# A nanobody against the molybdopterin synthase sulfur carrier subunit

Our target is the molybdopterin synthase sulfur carrier subunit from Alcaligenaceae.

Target sequence: MITSGEPASSTAAGAAIQLLYFARVAELTGRRAERYALPGGGPVTGSDLLAQLGQRYPELAGASRLRLAVNQTHAKPGVLIHAGDEVAVFEPVTGG

Starting nanobody, numbered sequentially along the chain: QVQLVETGGGLVQAGGSLRLSCAASGNTSNIDVMGWYRQAPGKQRELVAAITRSGMEIYADSVQGRFTISRDNAKNAVYLQMNSLTPEDTAVYFCNALVIIYGGGIKTRDYWGQGTQVTVSS

Computed backbone of the complex, before any changes:
């Protein structure tokens, strides 16, 4: 989806983020990437985002150890996610 | 449309270090994520590390603090510095590139190298 009035970018048509899915998360969602519109234009917490993804992709609800990275670093569940952010979702590999 | 070539694998003793390199060629301008996966005998391929175009780095827990991924956009290359290696790191390491194609919806393409063997002895 591309915005009106702005260059086609990560902020198209409203507040959105770029989700990147890795490893098991990519398998469970069937996607490697997705543009995701933030409800109400954002911001949202990492915990709220993971809950919303669990509703959209019920198979993720069984993956109890999902991790987020936001922009440059791994993030805590309370991180605020704003429009234009790049957000990776993955499971940690056990044994590390 | 994208070709990936891994180098830098080999045999190393436990506690040692190796640096893997992956050079991309072909239509490389749209690569959004580059990364490393590994597959040990009898196991499924697993993510090791990835780096996005914006510089976001992602690591598996098993390598966090020991491995560092970096990217040289001018050379279309990605590197994996592997320190404090243990026999559990023995695997074939594959380079991966993800291209995201925008239009109507989002499409993705994954490209894979042929792999390079890393063997950690003792």
């Amino acid at each position: 989806m591309i915005t009106s009035g702005e260059p086609a970018s990560s902020t198209a048509a409203g507040a959105a983020i770029q989700l990147l899915y890795f490893a098991r998360v990519a398998e469970l969602t069937g996607r490697r990437a997705e543009r995701y519109a933030l409800p109400g234009g954002g911001p949202v917490t990492g915990s709220d985002l993971l809950a919303q993804l669990g509703q959209r992709y019920p198979e993720l609800a069984g993956a109890s150890r999902l991790r987020l990275a936001v922009n440059q670093t791994h993030a805590k569940p309370g991180v605020l996610i704003h429009a234009g952010d790049e957000v990776a979702v993955f499971e940690p590999v056990t044994g590390g | 449309q994208v070709q990936l070539v891994e180098t830098g694998g080999g045999l190393v003793q436990a506690g040692g270090s190796l640096r893997l390199s992956c050079a991309a060629s072909g239509n490389t301008s749209n690569i959004d994520v580059m990364g490393w996966y590994r597959q040990a005998p009898g196991k499924q391929r697993e993510l090791v590390a990835a780096i996005t175009r914006s510089g976001m780095e992602i690591y598996a827990d098993s390598v966090q603090g020991r491995f560092t991924i970096s990217r040289d956009n001018a050379k279309n290359a990605v590197y994996l510095q592997m320190n404090s290696l243990t026999p559990e790191d023995t695997a074939v390491y594959f380079c991966n590139a993800l291209v995201i194609i925008y239009g109507g919806g989002i499409k993705t393409r994954d490209y894979w190298g042929q792999g390079t063997q890393v063997t950690v002895s003792s």

Every structure and outcome here is a computed prediction about the interface, and nothing has been measured.

## p.Ser54Arg

We begin with p.Ser54Arg in the nanobody's CDR2, and it scores above the starting design. Serine hydrogen-bonds to the target's Glu86 and, through its backbone, to Gln72. Arginine gives up those bonds, lies against Glu86 and reaches the backbone of the target's Gly84. A long, positive side chain plausibly suits this acidic patch. We carry Arg54 forward in our best design so far, the incumbent.

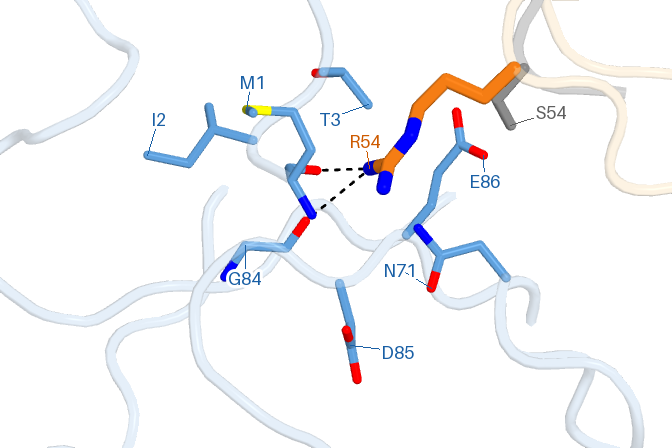
Here is p.Ser54Arg near Gly84, Asp85 and Glu86, with the old side chain gray, the new one orange and target residues blue. Dashes in these pictures mark polar contacts in a single prediction; the text goes by what most predictions agree on, which may be fewer bonds.

## p.Thr52Ile/p.Tyr102Phe

The calculation strongly disfavors p.Thr52Ile/p.Tyr102Phe. In the incumbent, Thr52 in CDR2 hydrogen-bonds to the target's Glu86, and Tyr102 in CDR3 to its Gln18. Each mutation removes a hydroxyl, so lost polar contacts are a reasonable suspicion. But the variant has no dependable placement on the target, and we cannot yet separate the two effects.

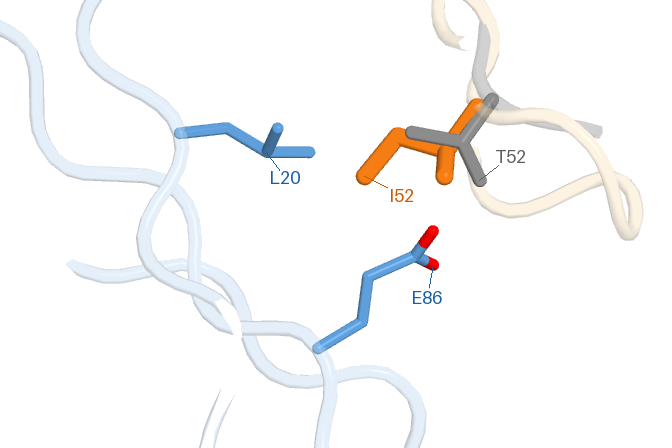
The p.Thr52Ile mutation is overlaid on the incumbent's pose beside target Leu20 and Glu86.

## p.Arg54Met/p.Asp110Gln

The variant p.Arg54Met/p.Asp110Gln scores far below the incumbent. Both mutations remove a charge: Arg54 sits by the target's Glu86, while Asp110 in CDR3 forms a salt bridge with its Arg32. Neutral replacements cannot preserve that charge matching. Either loss could matter, and the predicted complex is too uncertain to tell us more.

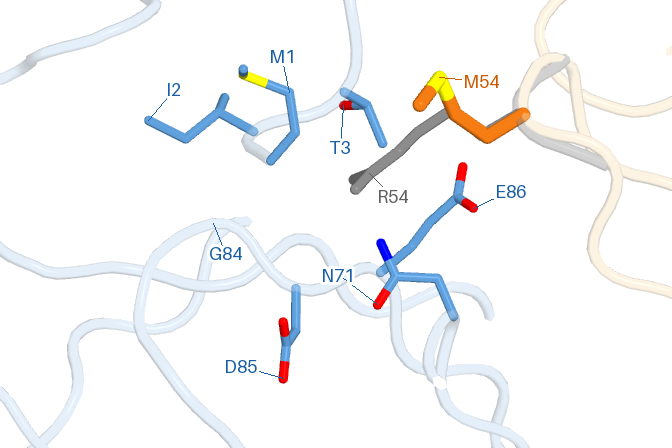
We see p.Arg54Met superimposed on the incumbent's pose, near target Gly84, Asp85 and Glu86.

## p.Thr52Arg/p.Arg54Ser

Next comes p.Thr52Arg/p.Arg54Ser, which is heavily disfavored and yields no reliable complex. Notice that restoring Ser54 leaves us with the starting design plus Arg52. The starting design has a defined interface, so suspicion falls on position 52. Arginine complements the charge of the target's Glu86, but may be too large for the space threonine occupies.

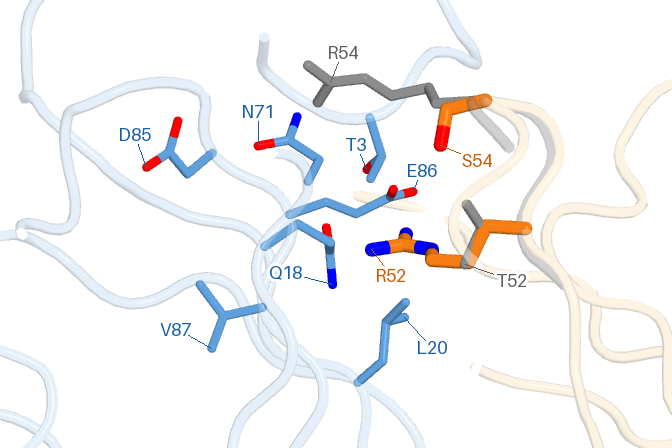
Both p.Thr52Arg and p.Arg54Ser are placed on the incumbent's pose, with target Leu20, Asn71 and Glu86 nearby.

## p.Ala50Val/p.Thr108Tyr

With p.Ala50Val/p.Thr108Tyr, we score below the incumbent. In CDR2, Val50 rests against the target's Phe22, as alanine does. In CDR3, Tyr108 extends threonine's contact with target Arg32 to Arg31 and hydrogen-bonds to the Arg32 backbone. Elsewhere, the binder's Arg54 gains a backbone bond to Gln72, while its Ile58 loses touch with Ala88. Valine might crowd Phe22, but the contacts do not clearly explain the decline.

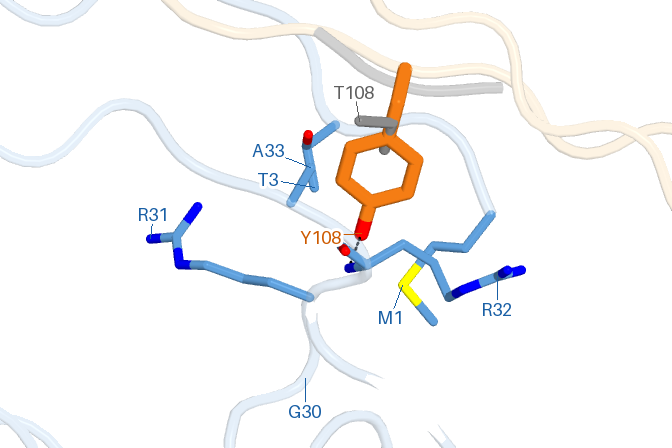
This view shows p.Thr108Tyr by target Gly30, Arg31 and Arg32, with the old binder overlaid on the new pose.

## p.Ile58Thr/p.Leu98Val

The pair p.Ile58Thr/p.Leu98Val falls far below the incumbent, with no trustworthy docking arrangement. Ile58 in CDR2 covers the target's Phe22, Ala88 and Phe90, and Leu98 in CDR3 leans against its Arg32. Threonine brings a hydroxyl to a greasy surface, and valine shortens leucine's reach. Either could loosen the fit.

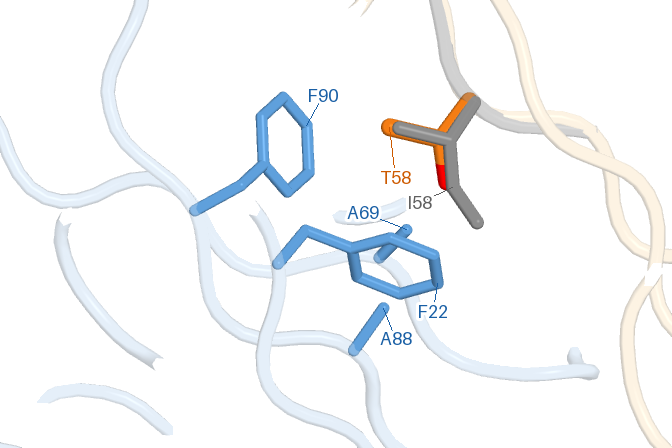
Laid onto the incumbent's pose, p.Ile58Thr appears among target Phe22, Ala69, Ala88 and Phe90.

## p.Ile106Trp/p.Asp110Val

For p.Ile106Trp/p.Asp110Val, both in CDR3, the calculation is strongly unfavorable. Ile106 lies along the target's Glu34 and Arg35, where tryptophan would need much more room. Valine at 110 cannot make the salt bridge to target Arg32. With no credible pose to inspect, both explanations remain possible.

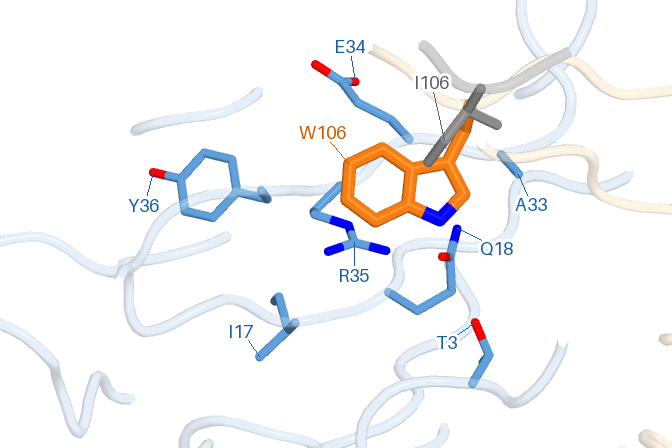
The p.Ile106Trp mutation is modelled onto the incumbent's pose alongside target Ala33, Glu34 and Arg35.

## p.Thr52Ile

On its own, p.Thr52Ile scores far below the incumbent, and the prediction finds no settled complex. So this mutation is enough to produce a large drop without p.Tyr102Phe. Isoleucine branches like threonine, but it is larger and cannot hydrogen-bond to the target's Glu86. We can infer that this site prefers a small polar side chain.

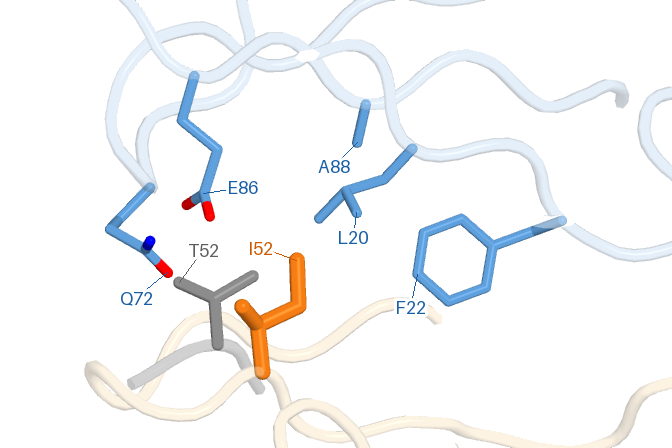
Here p.Thr52Ile is shown with target Leu20, Phe22 and Glu86.

## p.Thr52Tyr/p.Arg53His

The CDR2 variant p.Thr52Tyr/p.Arg53His is disfavored, and its pose shifts. Tyr52 meets the target's Phe22 and Gln72 instead of bonding to Glu86. His53 only grazes Gln72, where arginine has no consistent target contact.

The binder's CDR3 finds new partners: Ile100 meets Leu20, Ile106 meets Gln18, and Tyr102 bonds to Glu86. But its Val33 leaves Leu20, Ala50 leaves Phe22, and Arg54 loses its bond to Gly84. This fits the idea that bulk at 52 disturbs the seating, although two residues change here.

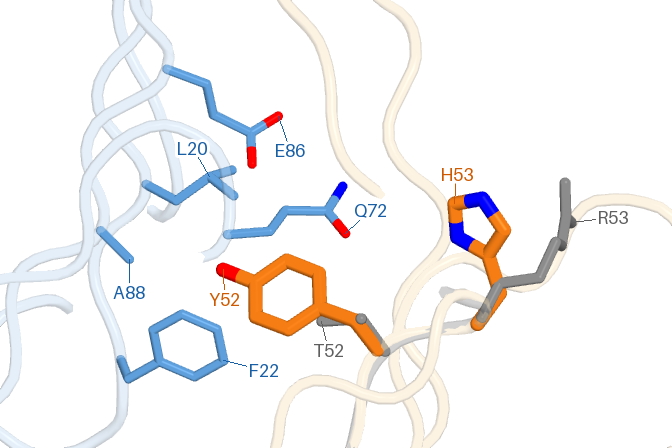
With the old binder superimposed on the new pose, p.Thr52Tyr/p.Arg53His appears near target Phe22, Gln72 and Glu86.

## p.Ile58Phe

The calculation heavily disfavors p.Ile58Phe and cannot place the binder with any certainty. You might expect an aromatic ring to suit the target's Phe22 and Phe90. Yet isoleucine already fits against them and Ala88, and a broad, rigid ring may not fit the same space. Hydrophobicity alone seems insufficient.

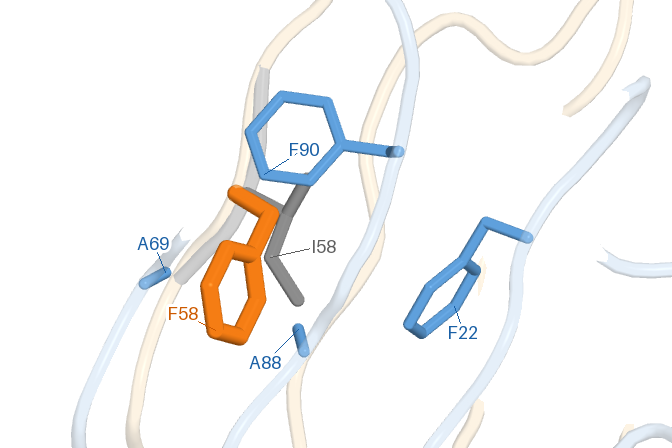
We see p.Ile58Phe on the incumbent's pose, facing target Phe22, Ala88 and Phe90.

## p.Ile106Val/p.Thr108Trp

The CDR3 pair p.Ile106Val/p.Thr108Trp is favored by the calculation. Val106 contacts the target's Ala33, where isoleucine contacts Glu34 and Arg35. Trp108 spreads across target Gly30, Arg31 and Arg32, whereas threonine reaches only Arg32. A flat indole suits backbone surfaces and long arginine side chains, and the smaller valine may help the loop settle. We cannot divide the credit, and both mutations enter the incumbent.

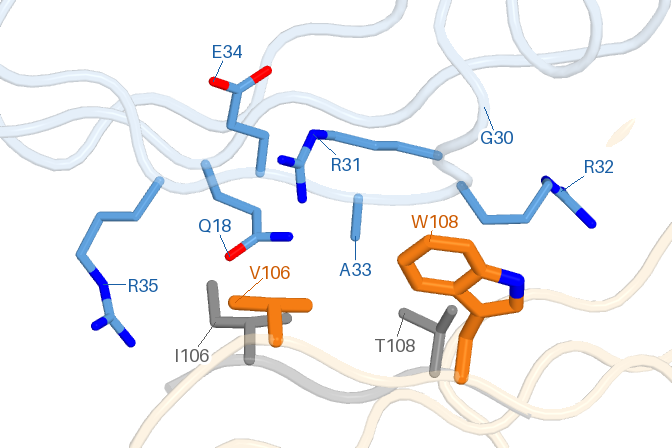
This close-up shows p.Ile106Val/p.Thr108Trp along the target stretch from Gly30 to Arg35.

## p.Gly55Asn/p.Tyr102Phe

The variant p.Gly55Asn/p.Tyr102Phe scores below the new incumbent. Position 55 in CDR2 just brushes the target's Gln72 with either residue. Tyr102 now lightly contacts target Gln18 and Arg35, and phenylalanine keeps only the light contact with Gln18. These small differences explain little. Losing glycine's flexibility or tyrosine's hydroxyl could each carry a cost.

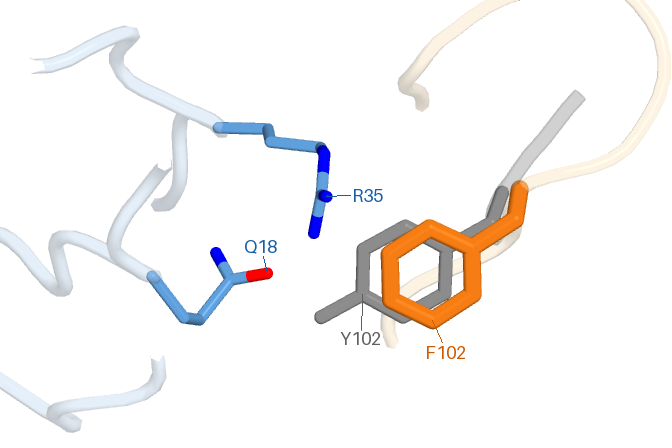
The p.Tyr102Phe mutation is drawn with target Gln18 and Arg35.

## p.Val106Phe

Taken alone, p.Val106Phe is disfavored. The ring contacts the target's Arg35 in place of valine's Ala33, and back in CDR2, the binder's Glu57 loses its backbone hydrogen bond to Gln72. Together with the earlier tryptophan variant, this suggests that position 106 is better kept compact.

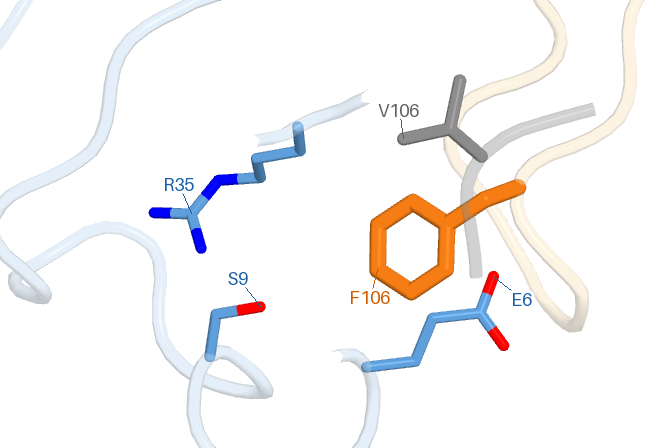
Here is p.Val106Phe near target Glu6, Ser9 and Arg35, with the old binder laid over the new pose.

## p.Glu57Lys/p.Ile101Thr

Now p.Glu57Lys/p.Ile101Thr scores above the incumbent. Glu57 in CDR2 uses its backbone to bond to the target's Gln72 and Thr73, while lysine merely skims Ala69 and His74. Position 101 in CDR3 has no persistent target contact before or after.

The gains lie elsewhere. The binder's framework Asp61 adds a backbone hydrogen bond with Pro92 and contact with Val93, and its Tyr102 settles against Arg35. Meanwhile its Glu46 leaves Val93 and its Ile58 leaves Ala88. The benefit may be an indirect adjustment of the fit, which we cannot assign to either mutation. We keep both.

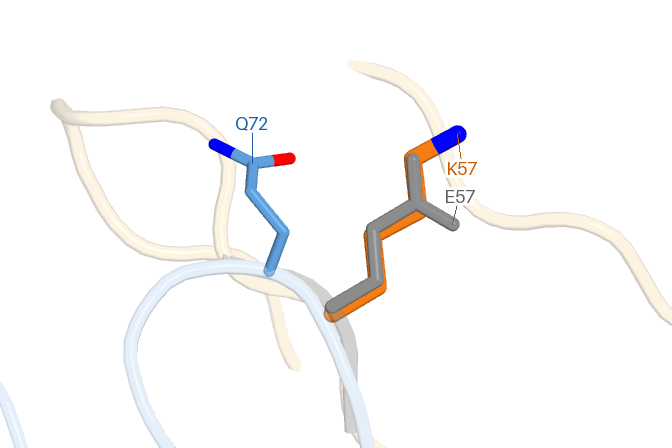
The p.Glu57Lys mutation is shown beside target Gln72.

## p.Ile58Val/p.Tyr102Trp

With p.Ile58Val/p.Tyr102Trp, the calculation comes out about level with the incumbent. Val58 keeps the target's Phe90 but loses Phe22. Trp102 keeps tyrosine's partners, Gln18 and Arg35, adds Leu20 and Ala33, and makes a backbone hydrogen bond to Arg35. A gain at one site may offset a loss at the other, or both may be neutral. The incumbent stays.

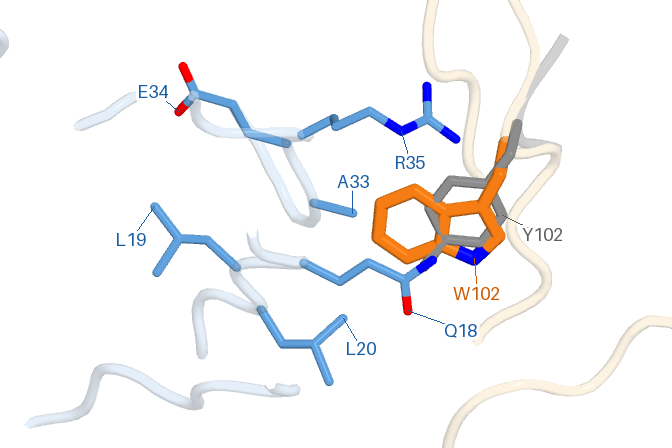
We see p.Tyr102Trp among target Gln18, Leu20, Ala33 and Arg35.

## p.Asn96Leu

The single mutation p.Asn96Leu scores far below the incumbent. Asn96, at the base of CDR3, has only a glancing contact with the target's Arg32, and leucine has no stable one. The binder's Ile58 regains Ala88, but its framework Leu47 loses Phe22, and Asp61 loses the Pro92 backbone bond and Val93 contact. Asparagine may therefore support the binder's shape, although the local contacts do not show how.

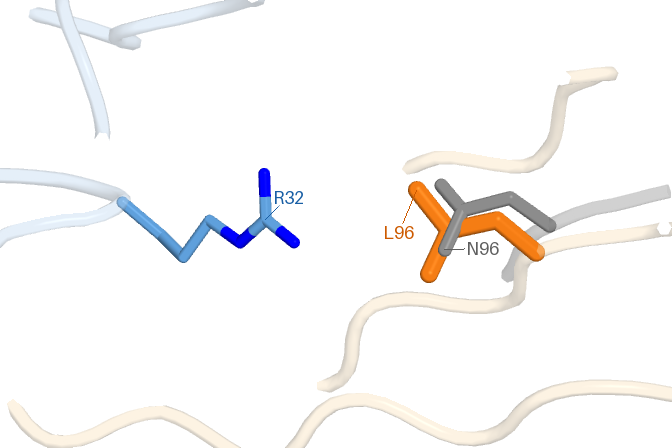
This view pairs p.Asn96Leu with target Arg32.

## p.Ile100Phe

In CDR3, p.Ile100Phe is strongly disfavored. Isoleucine touches the target's Ala33, and phenylalanine adds Gln18 and Leu20. However, the binder's Tyr102 loses Gln18, and Asp61 again loses the Pro92 backbone bond and Val93 contact, even as Ile58 recovers Ala88. The ring may wedge the surfaces out of alignment, so more local contact need not mean a better interface.

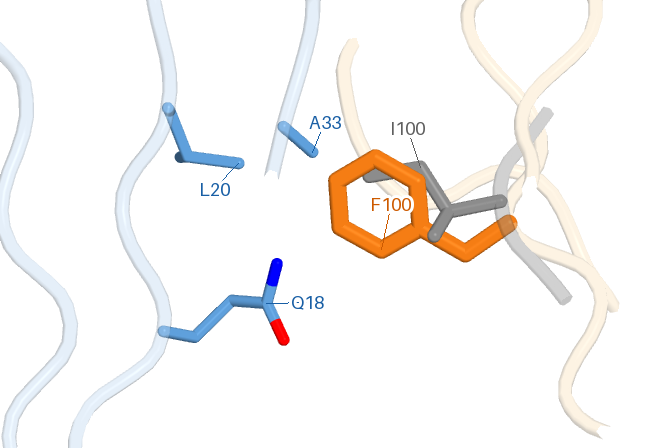
Here p.Ile100Phe sits by target Gln18, Leu20 and Ala33.

## p.Met56His/p.Asp110Trp

The variant p.Met56His/p.Asp110Trp lands far below the incumbent, in a different pose. Flexible Met56 in CDR2 nestles among the target's Ala69, Val70, Gln72, Glu86, Val87 and Ala88. Histidine instead meets Glu27 and bonds to its backbone. Trp110 touches target Gly5, Leu20 and Arg32, but the salt bridge is gone. Losing either original interaction could explain the rearrangement.

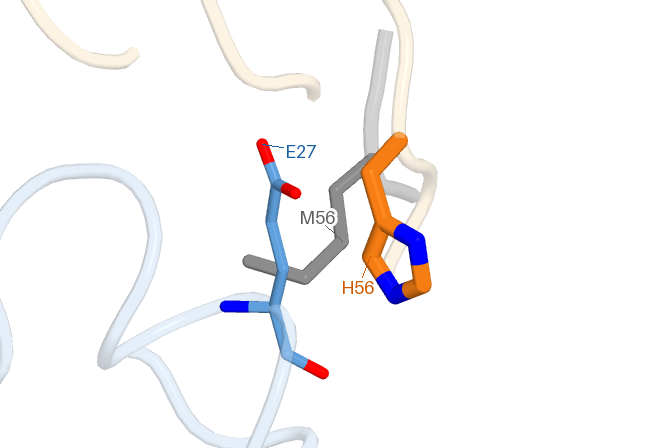
The p.Met56His mutation appears beside target Glu27, with the old binder placed on the new pose.

## What this target wants

Our best design carries p.Ser54Arg/p.Glu57Lys/p.Ile101Thr/p.Ile106Val/p.Thr108Trp. It scores far above the start, and its interface is predicted with confidence.

Final sequence: QVQLVETGGGLVQAGGSLRLSCAASGNTSNIDVMGWYRQAPGKQRELVAAITRRGMKIYADSVQGRFTISRDNAKNAVYLQMNSLTPEDTAVYFCNALVITYGGGVKWRDYWGQGTQVTVSS

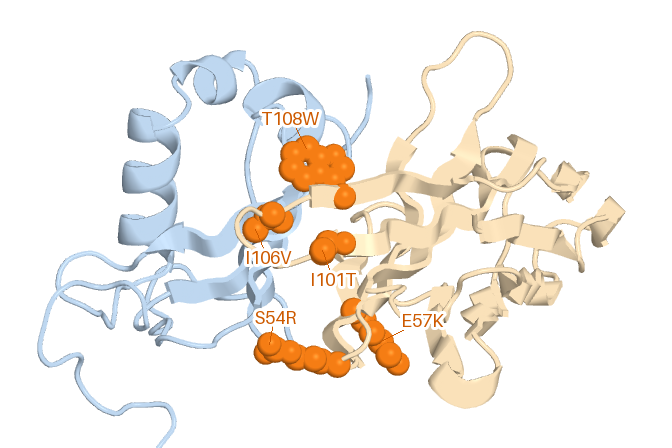
The final complex shows the target in pale blue, the binder in pale orange and the mutated side chains as orange spheres.

The predictions favor a closely fitted hydrophobic center. The binder's Val33, Leu47, Ala50 and Ile58 surround the target's Phe22 and neighboring Leu20 and Phe90, with flexible Met56 filling the adjoining surface. Beside target Glu86, they favor a small hydrogen-bonding Thr52 and a long, positive Arg54.

In CDR3, they favor a broad Trp108 over target Gly30 to Arg32, paired with a compact Val106. Aliphatic Leu98 and Ile100 meet Arg32 and Ala33, while Tyr102 meets Gln18 and Arg35. Acidic Asp110 pairs with Arg32, and every variant replacing it scores far lower, though always with another mutation present. The framework contributes too: Asp61 engages the target's Arg67, Pro92 and Val93, and Glu46 bonds to Thr94. Lys57 and Thr101 are favored as a pair, despite little direct contact.

The calculation argues against larger residues at binder position 52, phenylalanine at 58, 100 or 106, and leucine in place of Asn96. Added bulk fares best at the edges of this interface, at 54 and 108, when the central fit and charge pairings are preserved.